Side-chain swaps in an antibody Fv against an ABM domain-containing protein

The target is an ABM domain-containing protein from Mycoplasmatota, or possibly one domain of it: MIFAKATLYQVKEEKLKGFVDYMFILTKKTRMLSNNLSFEYGFNGKDIILFERWTSLQEYENHIKTQEYSKELSTLKKMSRGVVVLYSMDTLS

The starting antibody Fv is: VH: EVKLVESGEGLVKPGGSLKLSCAASGFKFSDYGMSWVRQTPEKRLDWVAYINANGNLKYYADTVKGRFTISRDNARNTLYLQMSSLKSEDTAMYYCTRFVYTEDSDDRDVWGTGTTVTVSS VL: DIVMTQSQKFMSTSVGDRVSVTCKASQNVDDLLAWYQQKSGQSPKVVIYSMSNRDSGVPDRFTGSGSGTDFTLTISNVQSEDLAEYFCHQGFQLPLTFGGGTKLEIK

Predicted starting complex, target first:
Amino acid sequence: MIFAKATLYQVKEEKLKGFVDYMFILTKKTRMLSNNLSFEYGFNGKDIILFERWTSLQEYENHIKTQEYSKELSTLKKMSRGVVVLYSMDTLS
Amino acid sequence: EVKLVESGEGLVKPGGSLKLSCAASGFKFSDYGMSWVRQTPEKRLDWVAYINANGNLKYYADTVKGRFTISRDNARNTLYLQMSSLKSEDTAMYYCTRFVYTEDSDDRDVWGTGTTVTVSS
Amino acid sequence: DIVMTQSQKFMSTSVGDRVSVTCKASQNVDDLLAWYQQKSGQSPKVVIYSMSNRDSGVPDRFTGSGSGTDFTLTISNVQSEDLAEYFCHQGFQLPLTFGGGTKLEIK
Repeated sequence: MIFAKATLYQVKEEKLKGFVDYMFILTKKTRMLSNNLSFEYGFNGKDIILFERWTSLQEYENHIKTQEYSKELSTLKKMSRGVVVLYSMDTLS
Repeated sequence: EVKLVESGEGLVKPGGSLKLSCAASGFKFSDYGMSWVRQTPEKRLDWVAYINANGNLKYYADTVKGRFTISRDNARNTLYLQMSSLKSEDTAMYYCTRFVYTEDSDDRDVWGTGTTVTVSS
Repeated sequence: DIVMTQSQKFMSTSVGDRVSVTCKASQNVDDLLAWYQQKSGQSPKVVIYSMSNRDSGVPDRFTGSGSGTDFTLTISNVQSEDLAEYFCHQGFQLPLTFGGGTKLEIK
């Protein structure tokens, strides 16, 4: 089953440009992974929502265990006041 | 100093309505998402609702969805919870909260002082 | 929904002892686990955030540890002012959820 996740980043106002620049790099890198089906974000002022789709929950879990993911997440968190997962689910279609 | 102060306490009958307010001070309210959390008489903590900084994204616990509405007035630094179709299981101490979901922020979680809602016939 | 389970509802201890309060998440919450202390008549207060970081002003005798799904709050050299109820909380994913609480009593 395709795994879908949406994450809200409450980006620090003074870090927004840097966050977006970094997210552009992450988007290109993540979309190159064979098990990533989509990786895209949208804006709402300084809030950013990241949408991800992966070939399976297991492939997503393998991805988040990597040291590279840990560095990427830490970088995004440093530019944010808060990070929260809005949904995380297996999809039926 | 960051402070959150709830008001609007009440005793209401089942099916009744009540609006809670939370006054925020000591931080830029419009930069933060906010939540309501309640504590039942049995001391269970239940998250109730979340609203993002701009006020255009709202999320509710399943137990209150369709009955409660979270809102905010960023010009007045105030968070609201409109409650309707109240049930006895809604009886609780209601807290206004600002959760910070990252260790890399200088900000920390803040809870208000709480306001009591009692639903009883 | 992510279920947070605190299997110990009550714990008795003596001043000077070491106690451990445990919390299990039904799925991975990364390090977005907080421990809250609530004394009678007061609002909950965070003592540990992001699994292992003490909030400002929290004594060194409070330590948090764990990984992904299994978390522990350890209080060494327990003092009388540590008498409280302790809750774990995941801030990882909506709906936000809390453990059922562990009440620490002094004997």

The site lies mostly on the target's strands. It includes a nonpolar stretch from Val83 to Leu86, a polar patch around Asn44 and Asp47, and several basic residues, among them Lys77 and Arg81. Binder residues are always marked heavy or light, and unmarked residues belong to the target. Numbering is sequential along each chain and follows no antibody scheme. All structures here are computed, as are the effects on binding, and none has been checked by experiment.

What happens with heavy Ala53→Arg and light Leu32→Tyr? The alanine only grazes Asp47, and the leucine has no lasting contact with the target.

Prediction: The variant ranks better than the start and becomes the template, the design on which further swaps are made. Heavy Arg53 forms a salt bridge with Asp47 and hydrogen bonds to the backbone of Val11 and Lys46, though it sits near the like charge of Arg81. Light Tyr32 rests against Lys77 and Val83. Both larger side chains reach new surface, so either may contribute.

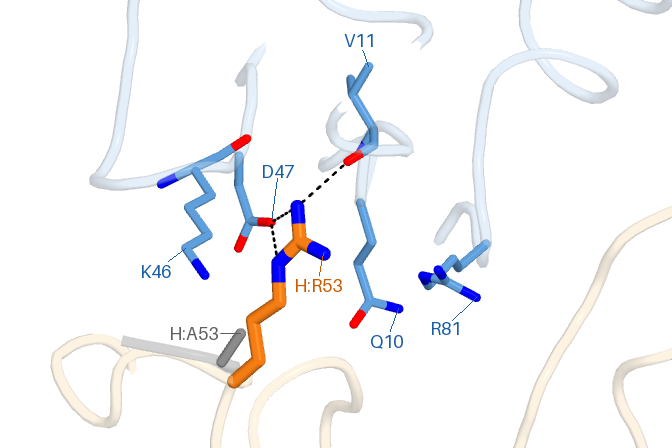
Heavy Ala53→Arg is shown with Val11, Lys46, Asp47 and Arg81, with the old side chain gray, the new one orange and target residues blue. Dashes in these pictures mark polar contacts in a single prediction; some don't hold up in repeat predictions, and the text doesn't count them.

How about light Phe92→Tyr with light Gln93→Glu? Both old residues lie against Val85 from the third light loop, and the phenylalanine also bonds to it backbone to backbone.

Prediction: Predicted affinity rises, and both swaps join the template. The Val85 contacts persist, while light Tyr92 adds a hydrogen bond to Lys5 and light Glu93 bonds to the backbone and side chain of Ser88. Adding polar partners without losing packing probably explains the gain.

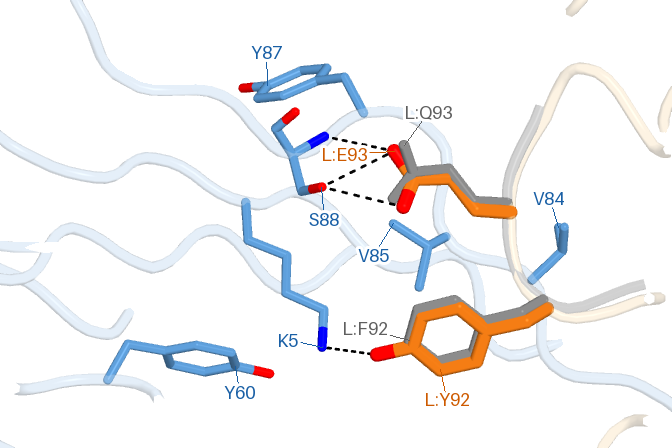
Light Phe92→Tyr and light Gln93→Glu are shown with Lys5, Val85 and Ser88.

Heavy Asn56, in the second heavy loop, hydrogen bonds to Asn44. What does heavy Asn56→Arg do?

Prediction: This swap is expected to enhance affinity and is kept. The arginine leans on Asn44, while heavy Asn54 gains a hydrogen bond to Asn44 and heavy Asn52 gains one to Asp47. The benefit may come through these neighbors.

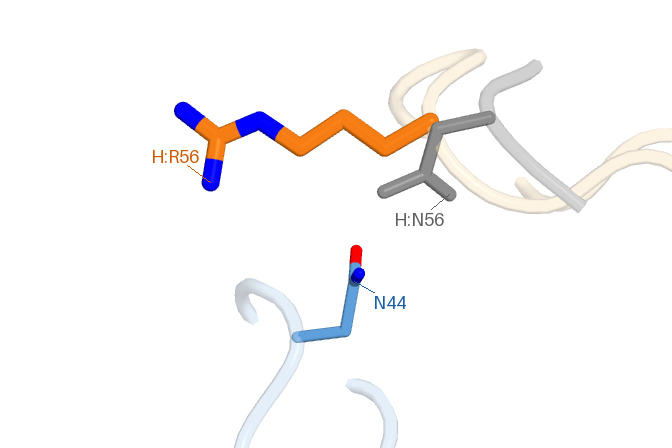
Heavy Asn56→Arg is shown beside Asn44.

What follows from heavy Asn54→Asp with heavy Glu103→Phe? The asparagine bonds to Asn44, and the glutamate, in the third heavy loop, has no regular partner.

Prediction: The ranking is about the same, so the template stays. Heavy Asp54 bonds to the Lys46 backbone instead, and heavy Phe103 just brushes Lys77. Exchanging one hydrogen bond for another may be an even trade.

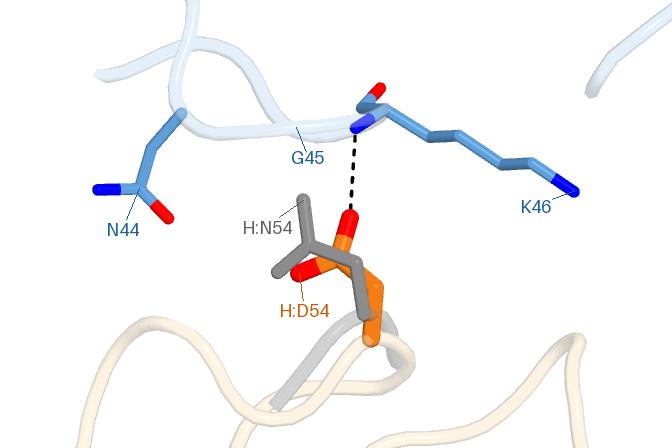
Heavy Asn54→Asp is shown with Asn44, Gly45 and Lys46.

Heavy Tyr101 skims Arg81, Gly82 and Val83. What if heavy Tyr101→Phe removes its hydroxyl?

Prediction: Predicted affinity hardly moves, and the swap is set aside. The ring still skims Arg81 and Gly82, which suggests that the hydroxyl does little here.

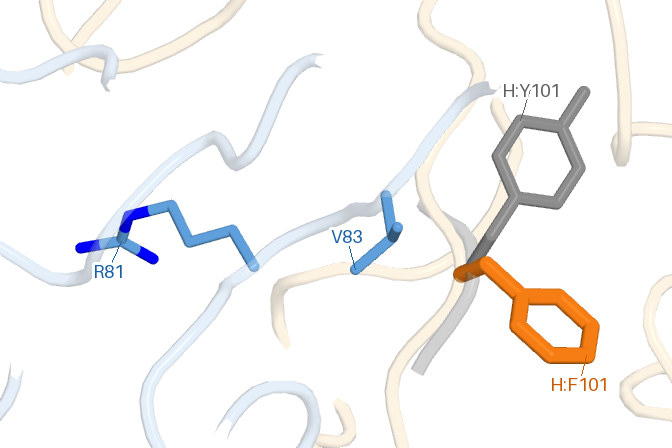
Heavy Tyr101→Phe is shown with Arg81 and Val83.

What about heavy Asn52→Arg with light Glu93→Thr? The asparagine bonds to Asn44 and Asp47, while the glutamate lies against Val85 and bonds to Ser88.

Prediction: The variant ranks far worse and is dropped. Its placement on the target is too uncertain for new contacts to be read. Arginine may crowd the polar patch, or threonine may fall short of Ser88, but both ideas are conjecture.

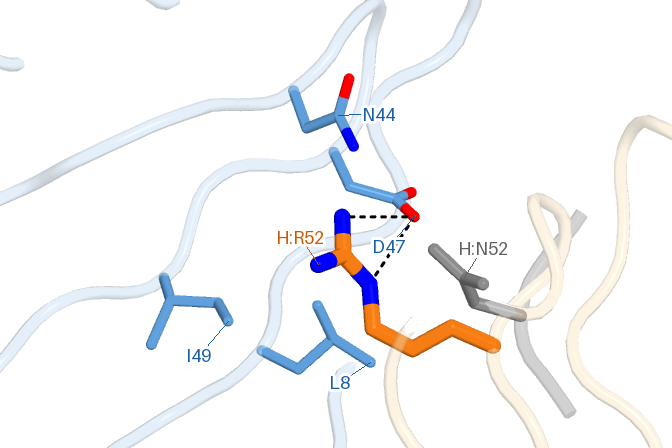
Heavy Asn52→Arg is shown with Leu8, Asn44, Asp47 and Ile49.

Neither heavy Glu103 nor heavy Asp106 touches the target consistently. How do heavy Glu103→Phe and heavy Asp106→Glu fare?

Prediction: Expected affinity is essentially unchanged, as is the template. Heavy Phe103 settles against Lys77, apparently to little effect, and heavy Glu106 finds no stable partner.

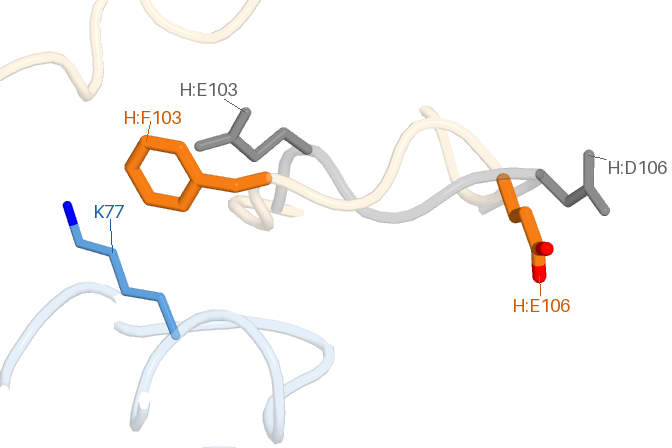
Heavy Glu103→Phe and heavy Asp106→Glu are shown with Lys77.

What if heavy Tyr101→Phe comes with light Asp30→Glu? The tyrosine lightly touches Arg81, Gly82 and Val83, and the aspartate forms a salt bridge with Lys77.

Prediction: The pair ranks about level with the template and is not adopted. Heavy Phe101 keeps the faint contacts, while light Glu30 loses the salt bridge and grazes Tyr69 and Leu73. That bridge therefore seems dispensable.

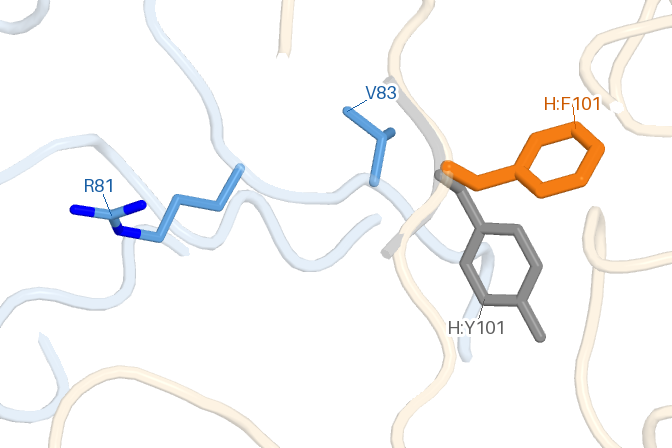
Heavy Tyr101→Phe is shown near Arg81 and Val83.

What comes of combining heavy Asp31→Ala, heavy Tyr101→Phe, heavy Glu103→Phe and heavy Asp106→Glu? Heavy Asp31 pairs with Arg81 but lies near the like charge of Glu13. The tyrosine skims Arg81 through Val83, and the other two residues have no steady partners.

Prediction: Predicted affinity is higher, and all four swaps enter the template. Heavy Ala31 gives up both the salt bridge and the repulsion. Heavy Phe101 now meets Val84, heavy Phe103 covers Lys77, Gly82 and Val83, and heavy Glu106 stays free. Charge relief and broader nonpolar packing may work together. Only the alanine is previously untried, but the two rings are also paired for the first time, so no single swap earns the credit.

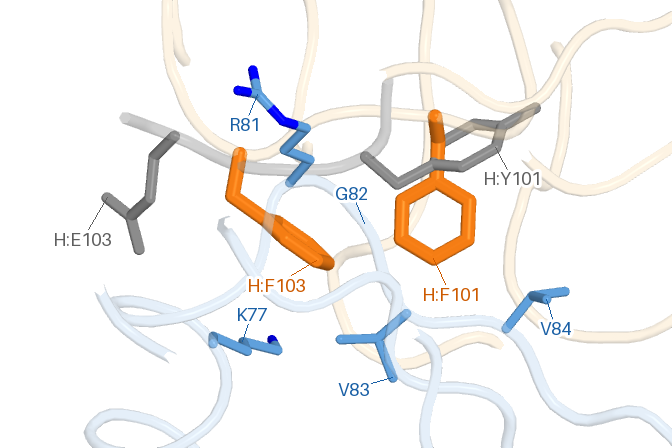
Heavy Tyr101→Phe and heavy Glu103→Phe are shown with Lys77 and Arg81 through Val84.

Heavy Asn54 bonds to Asn44, and light Glu93 contacts Val85 and Ser88. Where do heavy Asn54→Asp and light Glu93→Gln lead?

Prediction: Predicted affinity falls, and the template stands. Heavy Asp54 bonds to the Lys46 backbone but approaches the negative Asp47. Light Gln93 holds the side chain of Ser88 and loses its backbone. Either change could matter, although the same aspartate is tolerated in an earlier variant.

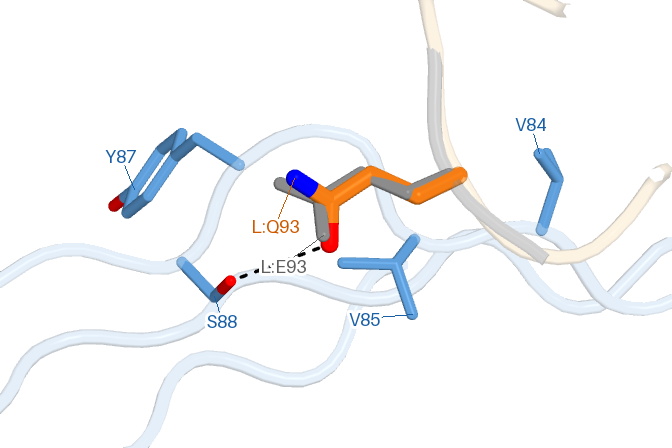
Light Glu93→Gln is shown with Val84, Val85, Tyr87 and Ser88.

What do heavy Tyr32→Leu, heavy Asn52→Gln, light Leu94→Tyr and light Leu96→Phe do together? The tyrosine lies along Arg81 and bonds to it, and the asparagine bonds to Asn44 and Asp47. Light Leu94 touches Val84 and Leu86 and pairs with the Val85 backbone, while light Leu96 grazes Val84.

Prediction: They are expected to reduce affinity greatly, and none is kept. Heavy Leu32 loses the Arg81 hydrogen bond, and light Tyr94 loses both the packing and the backbone pairing. These losses are the likelier causes, since heavy Gln52 keeps its bonding partners and light Phe96 rests on Val84.

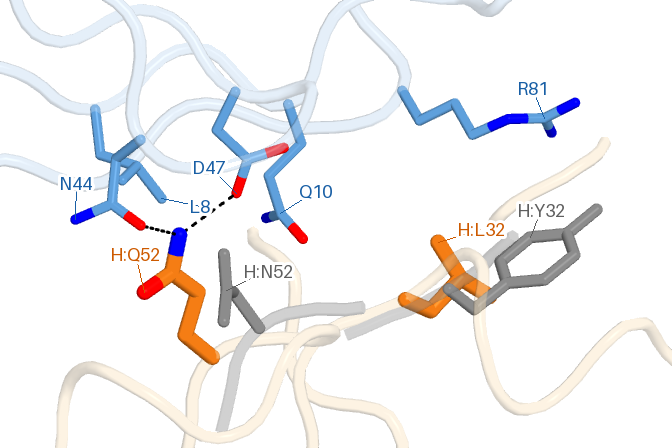
Heavy Asn52→Gln and heavy Tyr32→Leu are shown with Leu8, Asn44, Asp47 and Arg81.

Heavy Leu57 sits against Asn44 and Ile49, while light Tyr92 bonds to Lys5 and covers Val85. How does the site respond to heavy Leu57→Glu and light Tyr92→Arg?

Prediction: Predicted affinity is much lower, so the template holds. Heavy Glu57 keeps its packing and adds a bond to Asn44. Light Arg92 retains the backbone bond to Val85 but no longer packs there, and it brings positive charge near Lys5, making it the stronger suspect.

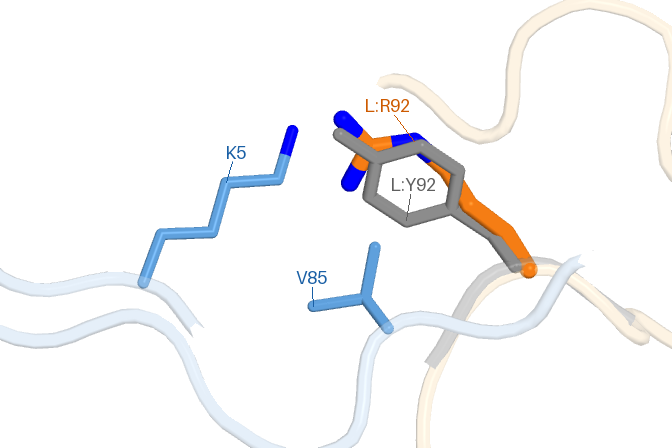
Light Tyr92→Arg is shown with Lys5 and Val85.

What about heavy Tyr32→Ser with light Tyr92→Gln? The first ring engages Arg81, and the second engages Lys5 and Val85.

Prediction: This variant ranks far worse and is discarded. Heavy Ser32 has no lasting contact, and light Gln92 keeps only the backbone bond. The loss of either ring, with its packing and hydrogen bond, could be responsible.

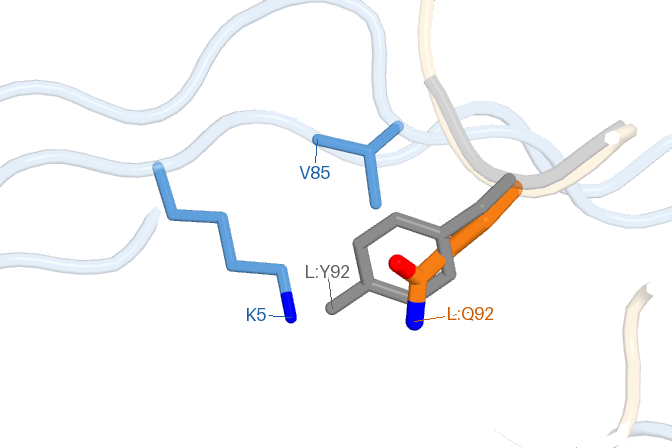
Light Tyr92→Gln is shown with Lys5 and Val85.

How do heavy Asn52→Leu, heavy Phe101→Val, light Tyr32→Ser and light Leu96→Phe fare? The asparagine bonds to Asn44 and Asp47, and the tyrosine rests on Lys77 and Val83. The phenylalanine presses on Val84, which the leucine only brushes.

Prediction: The set is expected to reduce affinity and is left behind. Heavy Leu52 trades its hydrogen bonds for contact with Leu8, heavy Val101 scarcely reaches the target, and light Ser32 disengages. Light Phe96 meets Val84, apparently without making up for those losses.

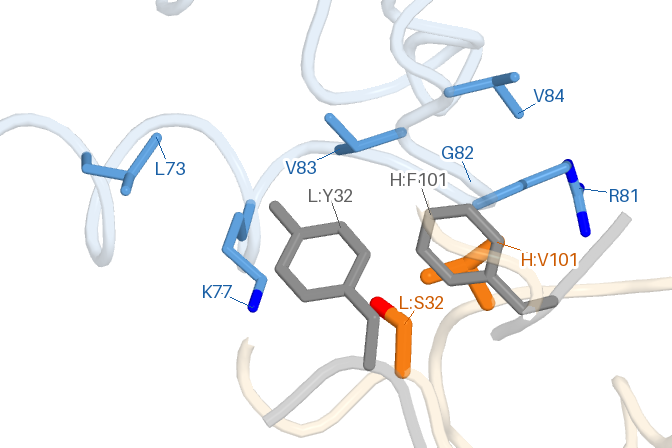
Heavy Phe101→Val and light Tyr32→Ser are shown with Leu73, Lys77 and Arg81 through Val84.

Heavy Tyr59 lies on Leu86, and heavy Thr102 grazes Arg81. What results from heavy Tyr59→Asp and heavy Thr102→Pro?

Prediction: Predicted affinity falls steeply, and neither swap is kept. Heavy Asp59 loses Leu86, nearby heavy Leu57 leaves Asn44 and Ile49, and heavy Pro102 touches Lys77. Lost packing is a plausible cause, though proline may also reshape its loop.

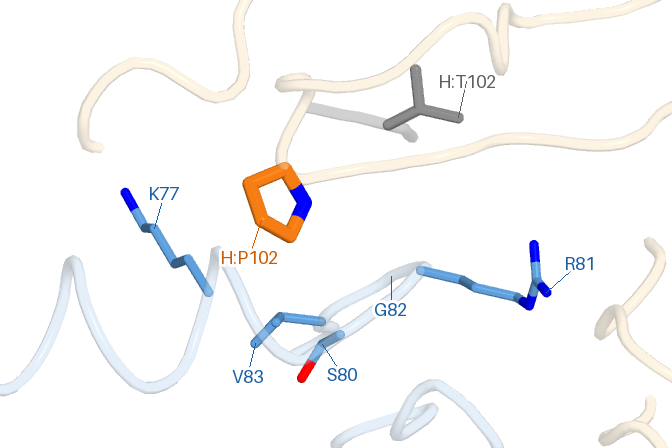
Heavy Thr102→Pro is shown with Lys77 and Ser80 through Val83, with the old binder laid onto the new pose.

What does light Tyr92→Asp do alone? The tyrosine bonds to the positively charged Lys5, covers Val85 and pairs with its backbone.

Prediction: The variant ranks far worse, leaving the template in place. Light Asp92 keeps the backbone bond but neither covers Val85 nor forms a salt bridge with Lys5. Heavy Phe103 and light Tyr32 lose Val83, and light Asp31 loses its salt bridge to Lys77. Together with the arginine and glutamine variants, this suggests that the position needs a ring, for which neither charge substitutes.

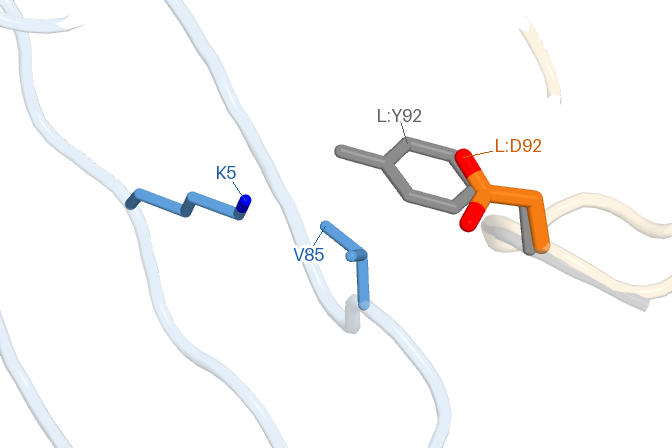
Light Tyr92→Asp is shown with Lys5 and Val85.

The best design overall ranks far better than the start. It carries heavy Ala31, heavy Arg53, heavy Arg56, heavy Phe101, heavy Phe103 and heavy Glu106, with light Tyr32, light Tyr92 and light Glu93, and its interface is predicted with confidence.

Its sequence is: VH: EVKLVESGEGLVKPGGSLKLSCAASGFKFSAYGMSWVRQTPEKRLDWVAYINRNGRLKYYADTVKGRFTISRDNARNTLYLQMSSLKSEDTAMYYCTRFVFTFDSEDRDVWGTGTTVTVSS VL: DIVMTQSQKFMSTSVGDRVSVTCKASQNVDDYLAWYQQKSGQSPKVVIYSMSNRDSGVPDRFTGSGSGTDFTLTISNVQSEDLAEYFCHQGYELPLTFGGGTKLEIK

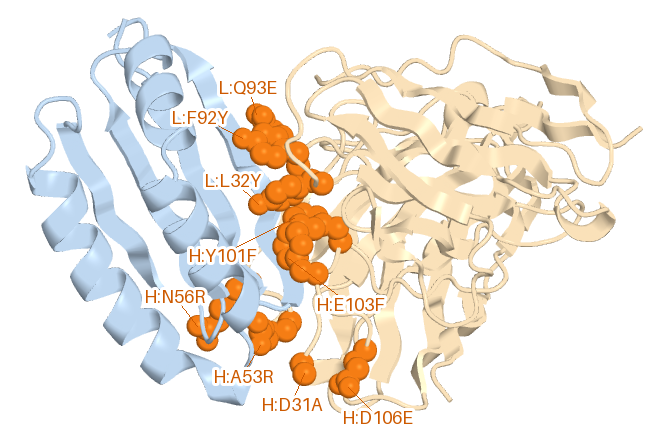
The whole complex is shown with the target pale blue, the binder pale orange and the side chains that differ from the start as orange spheres.

What, then, does this target want from a binder? The predictions favor aromatic and nonpolar cover from Val83 to Leu86, supplied by light Tyr32, light Tyr92, light Leu94, heavy Tyr59, heavy Phe101 and heavy Phe103. Light Tyr92 and light Leu94 also pair with the Val85 backbone. The case for a ring is clearest at light 92, while the other positions are judged mostly from combined swaps.

Around that strip, the predictions favor well-placed polar partners: heavy Asn52 and heavy Asn54 at Asn44 with heavy Arg56 alongside, heavy Arg53 at Asp47, heavy Tyr32 at Arg81, and light Glu93 at Ser88. They disfavor variants that trade the contacting rings for small or charged side chains, replace heavy Asn52 or enlarge light Leu94. More tentatively, they argue against placing acids beside Glu13 or Asp47, or a positive charge beside Lys5.